Reshaping a minibinder against a Saprospirales cytochrome c

The binder covered a patch of this cytochrome c where a helical stretch, carrying both charged and nonpolar side chains, lay beside loops bearing valine, leucine and several polar residues. It was a helical minibinder of 88 residues. All the structures and binding effects described here came from calculation, not from experiment.

Target sequence: MVEDEKPQEAYTGRIKEVQLNDPLDEAMIEKGKSIYELKCSACHKLTDQRVVGPGWKGITKQRDPVWIMNMIVDPDAMLANDPTAQELLKECLVRMPNQNLSDEEARSVLEFMFFNDAKE

Starting binder sequence: MSKEERWREFKDAAIDLFREFIAEHGLSFEERQAVLAAVKYLEMALARKLGVLPVSDADIAAQLRRGESEIARRFLERVLRELPRYLQ

Folding the sequences together gives this model.
């Protein structure tokens, strides 16, 4: 399909697959919580409340872990190329800034997101 | 009030003020980005001052660079005027 701007096709970011833990890793949860509080919580609540960006309630049930990882590690690329990310940006007060998280740090944040969704 | 509660309350108050400031001044999307950097700077600075989270010099410096603008400075002045109880 030839689409010259904001293609509707899913963009595949640099993260191609994600290994999940069952049960969840407690050390990763704690690390992810710390990163969330420092770098993410200004814009994202753990509830469904949208303050600046969308709340994280249910995010692991709504979005593929690979998509979530790519939004965390390279938000600029996702906002430039991914139609889903672009559509979500329309409801945000600001563009999600790059937080300079390593893949390991991002993976810990994802584990915390799973933890948050499990305690509903 | 614990240090963690003080920090969380500041975050809530600062983001509410940020939303009010956007509406009050009709900020463009780019202006909002600069003001957000000021919000994050204050949150990180307070977190480090209170010892509730580890905050690196690099984290602080990144926000200062992103928030170098007149509108962000005006927001910082507004926070100091309206929320000083959290920053002492």
């Amino acid at each position: 399909m030839v689409e010259d701007e904001k293609p509707q096709e899913a963009y595949t970011g640099r993260i191609k697959e994600v290994q999940l833990n069952d049960p969840l890793d407690e050390a990763m949860i704690e690390k992810g919580k710390s990163i969330y509080e420092l770098k993410c919580s200004a814009c994202h609540k753990l509830t469904d409340q949208r303050v600046v960006g969308p709340g994280w309630k249910g995010i692991t049930k709504q979005r593929d872990p690979v998509w979530i990882m790519n939004m965390i590690v390279d938000p600029d690329a996702m906002l430039a190329n991914d139609p889903t990310a672009q559509e979500l940006l329309k409801e945000c007060l600001v563009r999600m800034p790059n937080q300079n998280l390593s893949d390991e740090e991002a993976r810990s944040v994802l584990e915390f997101m799973f933890f948050n969704d499990a305690k509903e | 009030m614990s240090k963690e509660e003080r920090w969380r309350e500041f975050k809530d108050a600062a983001i509410d003020l940020f939303r009010e400031f956007i509406a009050e001044h009709g900020l463009s999307f780019e202006e909002r980005q600069a003001v957000l950097a000021a919000v994050k700077y204050l949150e990180m600075a307070l977190a480090r001052k209170l010892g509730v989270l580890p905050v690196s010099d690099a984290d602080i410096a990144a926000q200062l660079r992103r928030g170098e603008s007149e509108i962000a400075r005006r927001f910082l002045e507004r926070v100091l005027r309206e929320l000083p109880r959290y920053l002492q």

Each mutant was built from the current lead, initially the starting binder, and compared with it. Replacements always refer to binder positions.

R32I replaced a helix 2 arginine that hydrogen-bonded to the backbone of the target's Leu93. Predicted affinity was lower, and the mutant could not be placed reliably on the target. Isoleucine has no side-chain hydrogen-bond donor, so losing that link was a plausible cause.

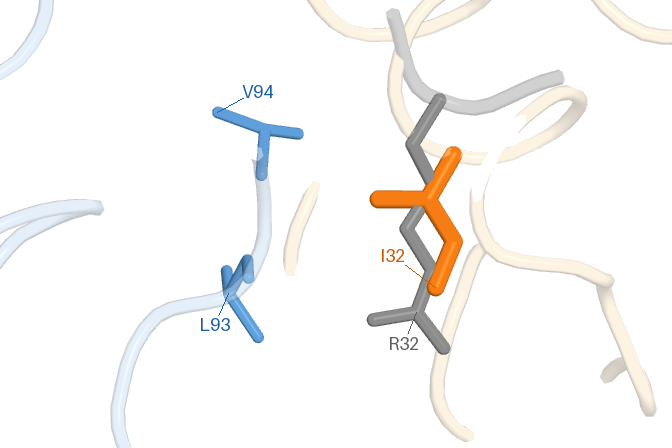
R32I near the target's Leu93 and Val94, with the old side chain in gray, the new one in orange and target residues in blue. Only one of the repeated predictions is pictured each time, with dashes for its possible hydrogen bonds; the text goes by what most predictions agree on, which may be fewer bonds.

The next mutant combined F18V, at a helix 1 phenylalanine resting against the target's Val52 and Val94, with R32Y, at the same Leu93-bonded arginine. The pair was predicted to be damaging, and again the binding arrangement was uncertain. Valine offers less nonpolar surface and tyrosine cannot readily mimic arginine, but the two effects could not be separated.

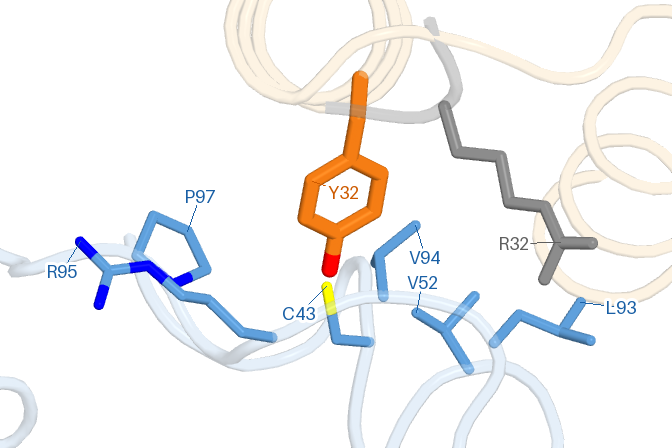
R32Y with the target's Cys43, Val52, Leu93, Val94, Arg95 and Pro97.

In helix 3, R66L removed a hydrogen bond to the backbone of the target's Asn98. Predicted affinity was essentially unchanged, so the lead stayed. The leucine made no lasting contact, suggesting that this bond had contributed little.

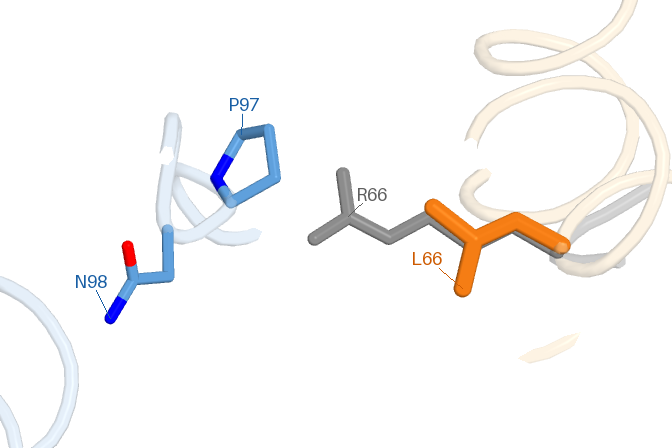
R66L beside the target's Pro97 and Asn98.

Q33T shortened a helix 2 glutamine that lay against the target's Val94 and Arg95 and bonded to the latter's backbone. It was predicted to be tolerated, without displacing the lead. Threonine only grazed Val94, and the binder's Phe18 lost its contact with that residue, so these interactions seemed dispensable.

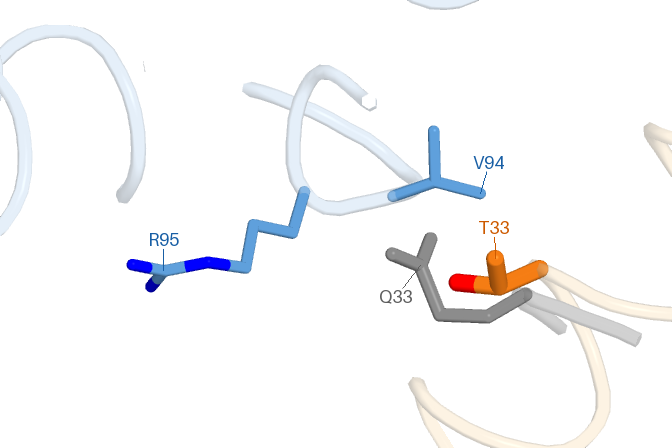
Q33T next to the target's Val94 and Arg95.

M44Y changed a helix 2 methionine that touched the target's Leu38. Predicted affinity was higher, and this became the current lead. Tyrosine kept the contact, while the binder's Trp7 also reached Leu38 and its Lys11 bonded to the backbone of the target's Glu37. The broad, rigid ring may have helped seat the binder against the target helix.

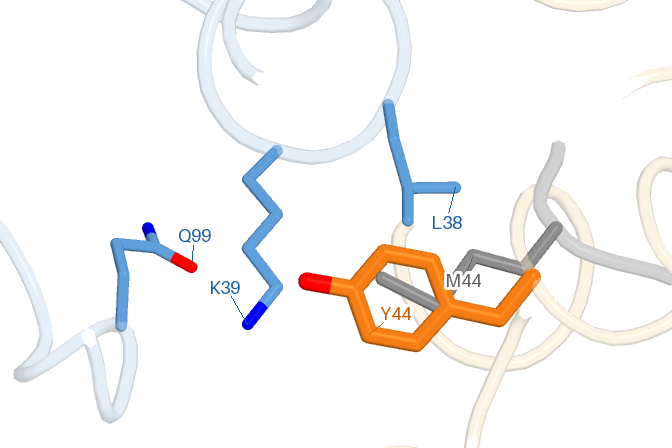
M44Y with the target's Leu38, Lys39 and Gln99.

I15V trimmed a helix 1 isoleucine nestled against the target's Ala42, Val51 and Val52. Predicted affinity hardly moved, and the replacement was not kept. Valine touched only Ala42, which apparently sufficed.

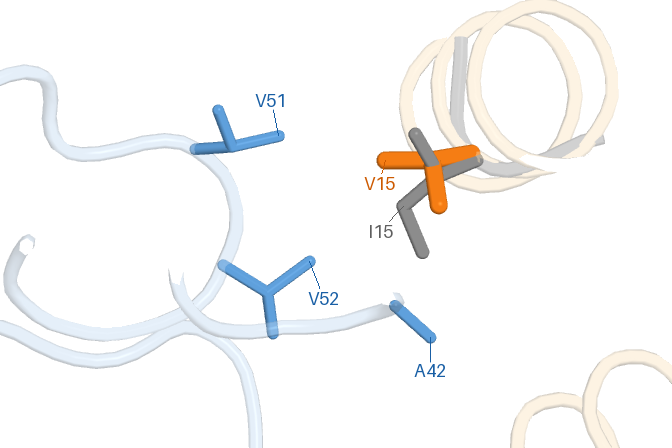
I15V facing the target's Ala42, Val51 and Val52.

F29H altered a helix 2 phenylalanine spread across the target's Leu89, Leu93, Val94 and Arg95. This was predicted to be tolerated, leaving the lead in place. Histidine merely brushed Arg95. The binder's Arg32 gained contact with Val94, while its Trp7, Phe18 and Gln33 each lost a contact. The phenyl ring evidently mattered less than its footprint implied.

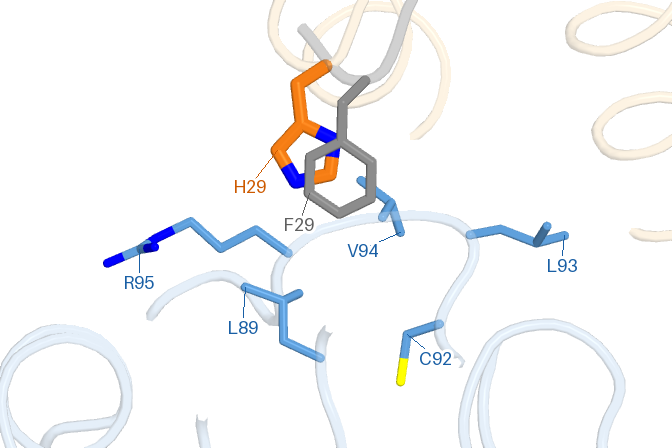
F29H among the target's Leu89, Cys92, Leu93, Val94 and Arg95.

A62R lengthened a helix 3 alanine that had no consistent contact with the target. The replacement was predicted to be advantageous and was carried forward. Arginine lay against the target's Asn100 and hydrogen-bonded to it, and the binder's Arg66 bonded there too, although its Gln33 lost touch with Val94. The long side chain probably brought a polar edge of the site within reach.

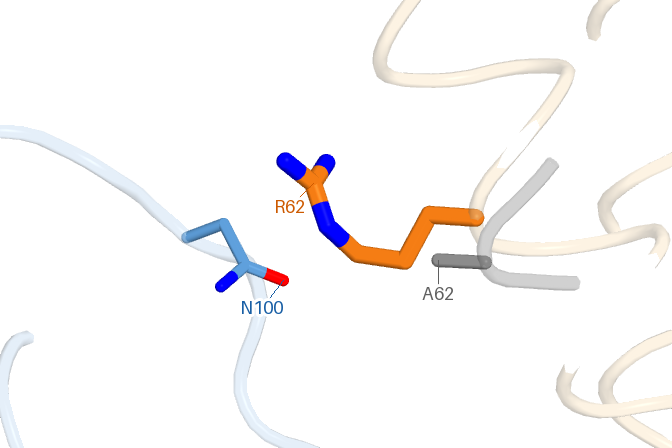
A62R near the target's Asn100.

Y44F and D59E came together. The binder's Tyr44 had touched the target's Leu38 and Lys39, and Asp59 in helix 3 had formed a salt bridge with Lys39. Predicted affinity fell. Phenylalanine touched only Leu38, glutamate kept the salt bridge, and the binder's Ile22 lost contact with the target's Leu93. The missing hydroxyl, the longer acid or both could have disturbed the fit around Lys39.

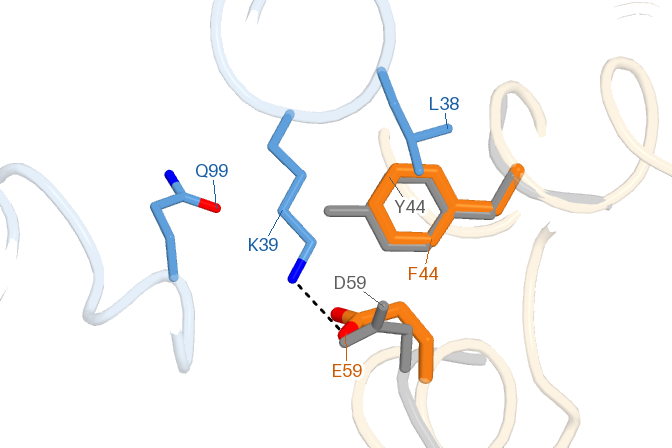
Y44F and D59E with the target's Leu38, Lys39 and Gln99.

E43S and L76K replaced a helix 2 glutamate that skimmed the target's Ala42 and a helix 4 leucine with no regular target contact. Together they were predicted to be advantageous, and both entered the lead. Neither new residue held a contact, and the binder's Ile15 and Ile22 lost touch with the target's Val51 and Leu93, respectively. The contacts did not explain the gain, and neither replacement could be credited alone.

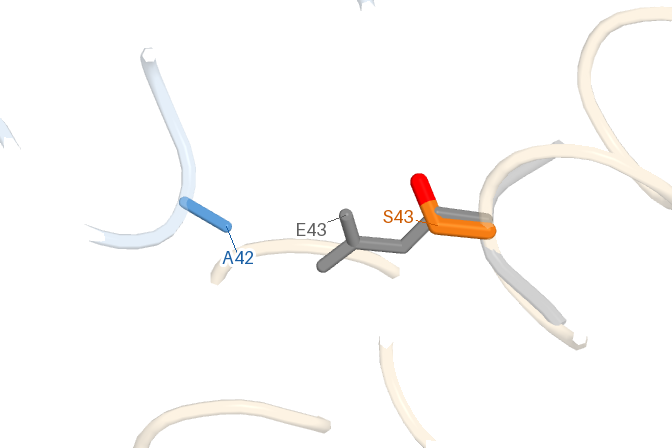
E43S beside the target's Ala42.

I15V was then tried in this background, where the isoleucine touched the target's Ala42 and Val52. Predicted affinity rose, making this the current lead. Valine again touched only Ala42, but the binder's Arg19 gained contact with the target's Val51 and its Ile22 regained Leu93. A smaller side chain may have let helix 1 settle, a benefit that apparently depended on the surrounding sequence.

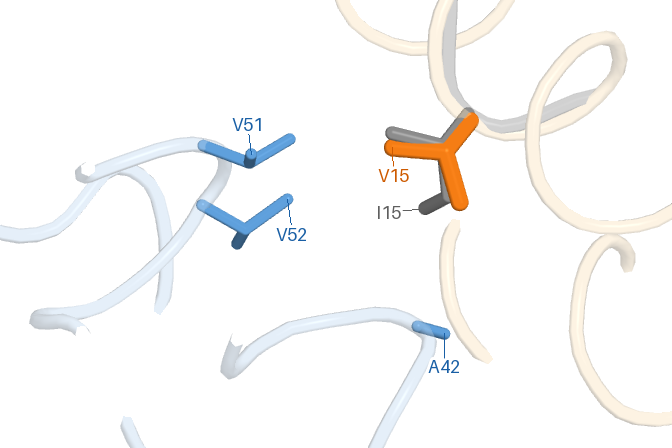
I15V with the target's Ala42, Val51 and Val52.

F29Y added a hydroxyl to the ring covering the target's Leu89, Leu93, Val94 and Arg95. Predicted affinity stayed level, and the lead was retained. Tyrosine kept Leu93 and Val94 and bonded to the backbone of the target's Cys92, perhaps an even trade for the contacts it gave up.

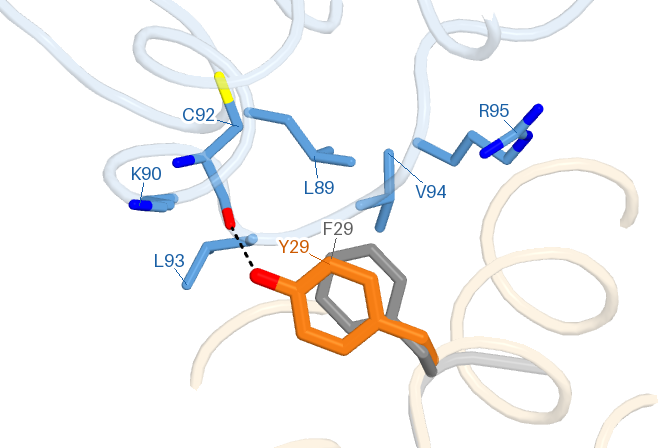
F29Y with the target's Leu89, Lys90, Cys92, Leu93, Val94 and Arg95.

Q33Y replaced the glutamine that touched the target's Arg95 and bonded to its backbone. It was predicted to be tolerated but was not adopted. The ring lay across the target's Val94, Arg95 and Pro97, while the binder's Phe18 lost Val94. As with threonine, the backbone bond appeared optional.

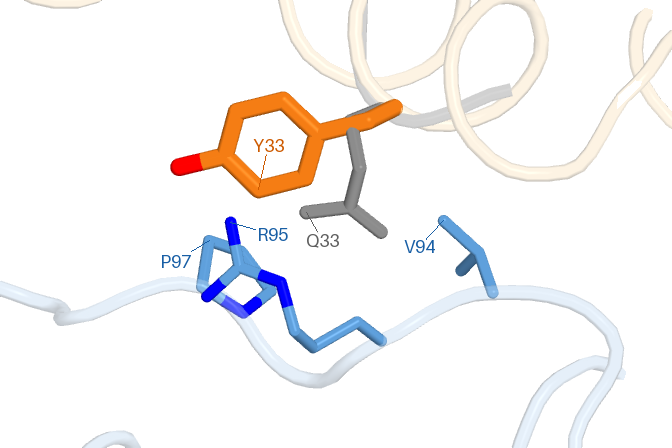
Q33Y against the target's Val94, Arg95 and Pro97.

F29L swapped the ring over the target's Leu89, Leu93, Val94 and Arg95 for an aliphatic side chain. There was no clear shift in predicted affinity, and no change of lead. Leucine reached only Val94, suggesting that an aromatic residue was unnecessary.

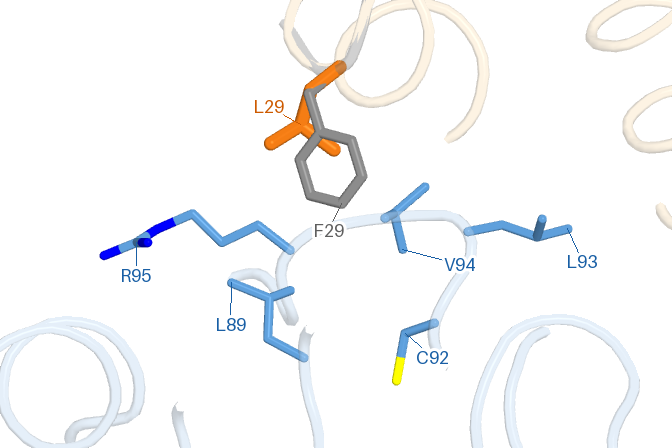
F29L near the target's Leu89, Cys92, Leu93, Val94 and Arg95.

F29E and R62E put acids in place of that same phenylalanine and the arginine bonded to the target's Asn100. The combination was predicted to be tolerated, and the lead stood. The binder's Glu29 touched the target's Arg95 and bonded to its backbone, while its Gln33 stopped resting against Arg95. Its Glu62 scarcely reached Asn100, and its Arg66 lost the bond there. Either one replacement offset the other, or the Asn100 bonds mattered less than the A62R result had suggested.

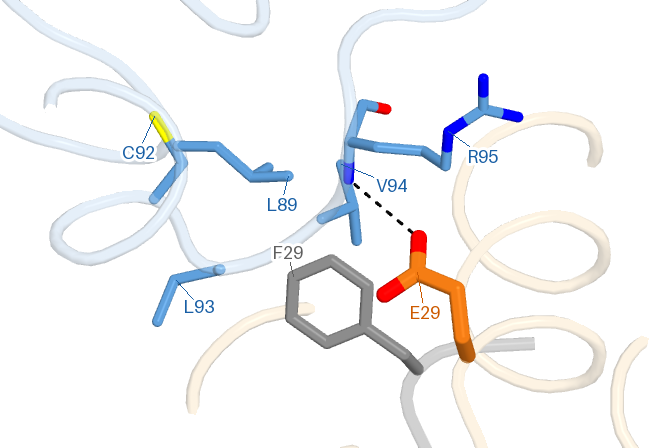
F29E near the target's Leu89, Cys92, Leu93, Val94 and Arg95.

D59E, now alone, extended the aspartate paired with the target's Lys39. Predicted affinity was much lower. The salt bridge survived, and glutamate also lay against the lysine. However, the binder's Lys11 stopped resting on the target's Ser41 and Ala42 while gaining a bond to the Glu37 backbone, and its Arg19 lost Val51. The extra methylene probably shifted the binder, which would also fit the result for Y44F with D59E.

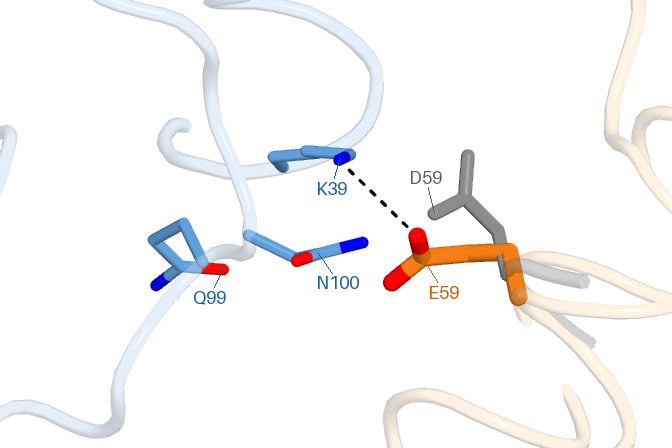
D59E with the target's Lys39, Gln99 and Asn100.

F29L returned alongside L36F. The binder's Phe29 had covered the target's Leu89, Leu93, Val94 and Arg95, and Leu36 in helix 2 had touched Cys43, Val94 and Pro97. Predicted affinity was comparable, so neither was kept. The new leucine touched only Val94, and the new ring met Ala42, Cys43, Val52 and Val94. The binder's Phe18 exchanged Val52 for Leu93, and its Gln33 regained Val94. This nonpolar patch seemed able to accommodate more bulk by rearranging.

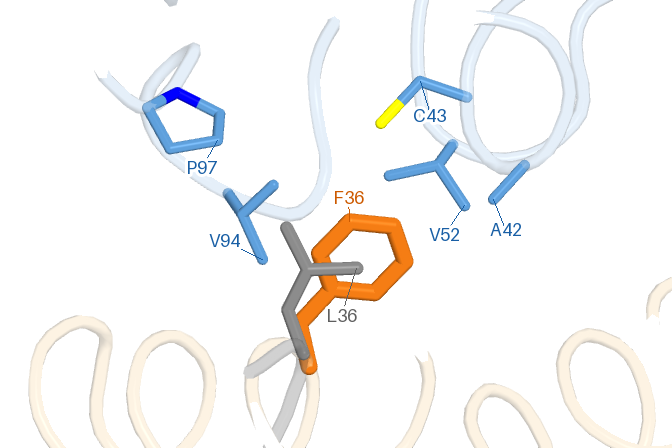
L36F among the target's Ala42, Cys43, Val52, Val94 and Pro97.

F29A cut the ring over the target's Leu89, Leu93, Val94 and Arg95 back to a methyl group. It was predicted to be tolerated, and the lead remained. Alanine made no persistent contact, and the binder's Gln33 no longer rested against Arg95. With the other variants, this suggested that position 29 contributed little.

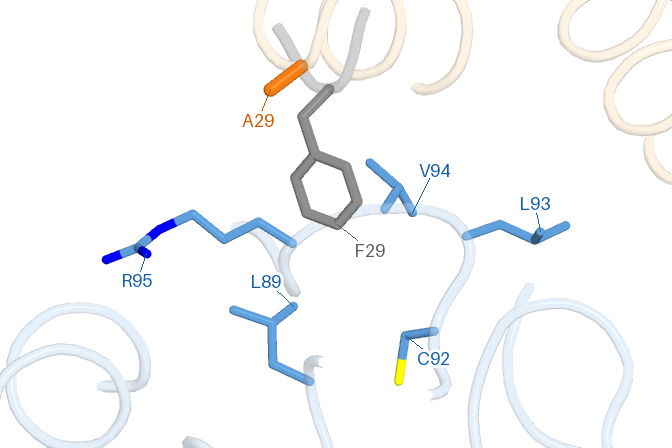
F29A facing the target's Leu89, Cys92, Leu93, Val94 and Arg95.

V15L enlarged the valine that touched the target's Ala42. It was predicted to be severely damaging. Leucine still touched Ala42, but the binder's Arg19 lost the target's Val51 and its loop residue Leu53 lost Ser34. Since the equally large isoleucine had been accommodated, shape was the likely problem: leucine branches farther from the backbone and may have pushed the surfaces apart.

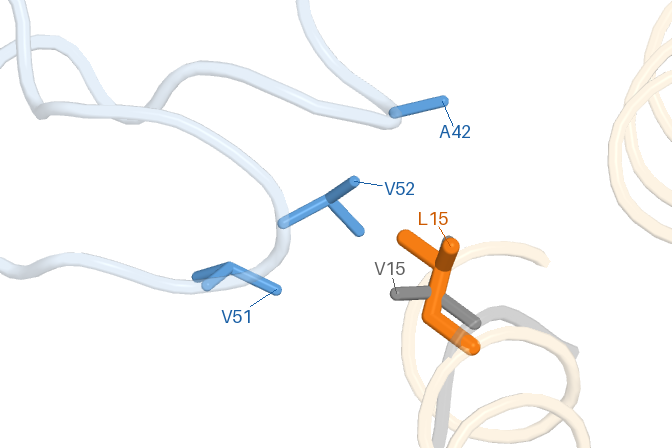
V15L with the target's Ala42, Val51 and Val52.

The best design carried I15V, E43S, M44Y, A62R and L76K. Its predicted affinity was far higher than that of the starting binder, and its interface was modelled with confidence.

Final binder sequence: MSKEERWREFKDAAVDLFREFIAEHGLSFEERQAVLAAVKYLSYALARKLGVLPVSDADIARQLRRGESEIARRFKERVLRELPRYLQ

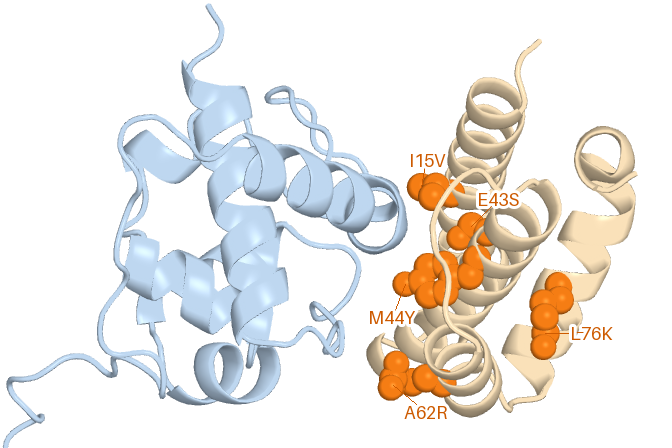
The whole final complex, with the target in pale blue, the binder in pale orange and side chains that differ from the start as orange spheres.

Overall, the predictions favored a close fit to the target's helix: a small, beta-branched valine at binder position 15 against Ala42, tyrosine at 44 over Leu38 and Lys39, and the short aspartate at 59 paired with Lys39. On the loops, they favored keeping arginine at 32 for the Leu93 backbone. Nonpolar residues at binder positions 18 and 36 covered the target's Val52, Val94 and Cys43, though neither position was varied alone. Arginine at 62 near the target's Asn100 helped when introduced but may not have been essential, and the binder's Ser43 and Lys76 were supported only as a pair. Binder positions 29 and 33 accepted varied chemistry, and 66 accepted leucine. The choices to avoid, by these predictions, were leucine at 15, glutamate at 59 and giving up the arginine at 32.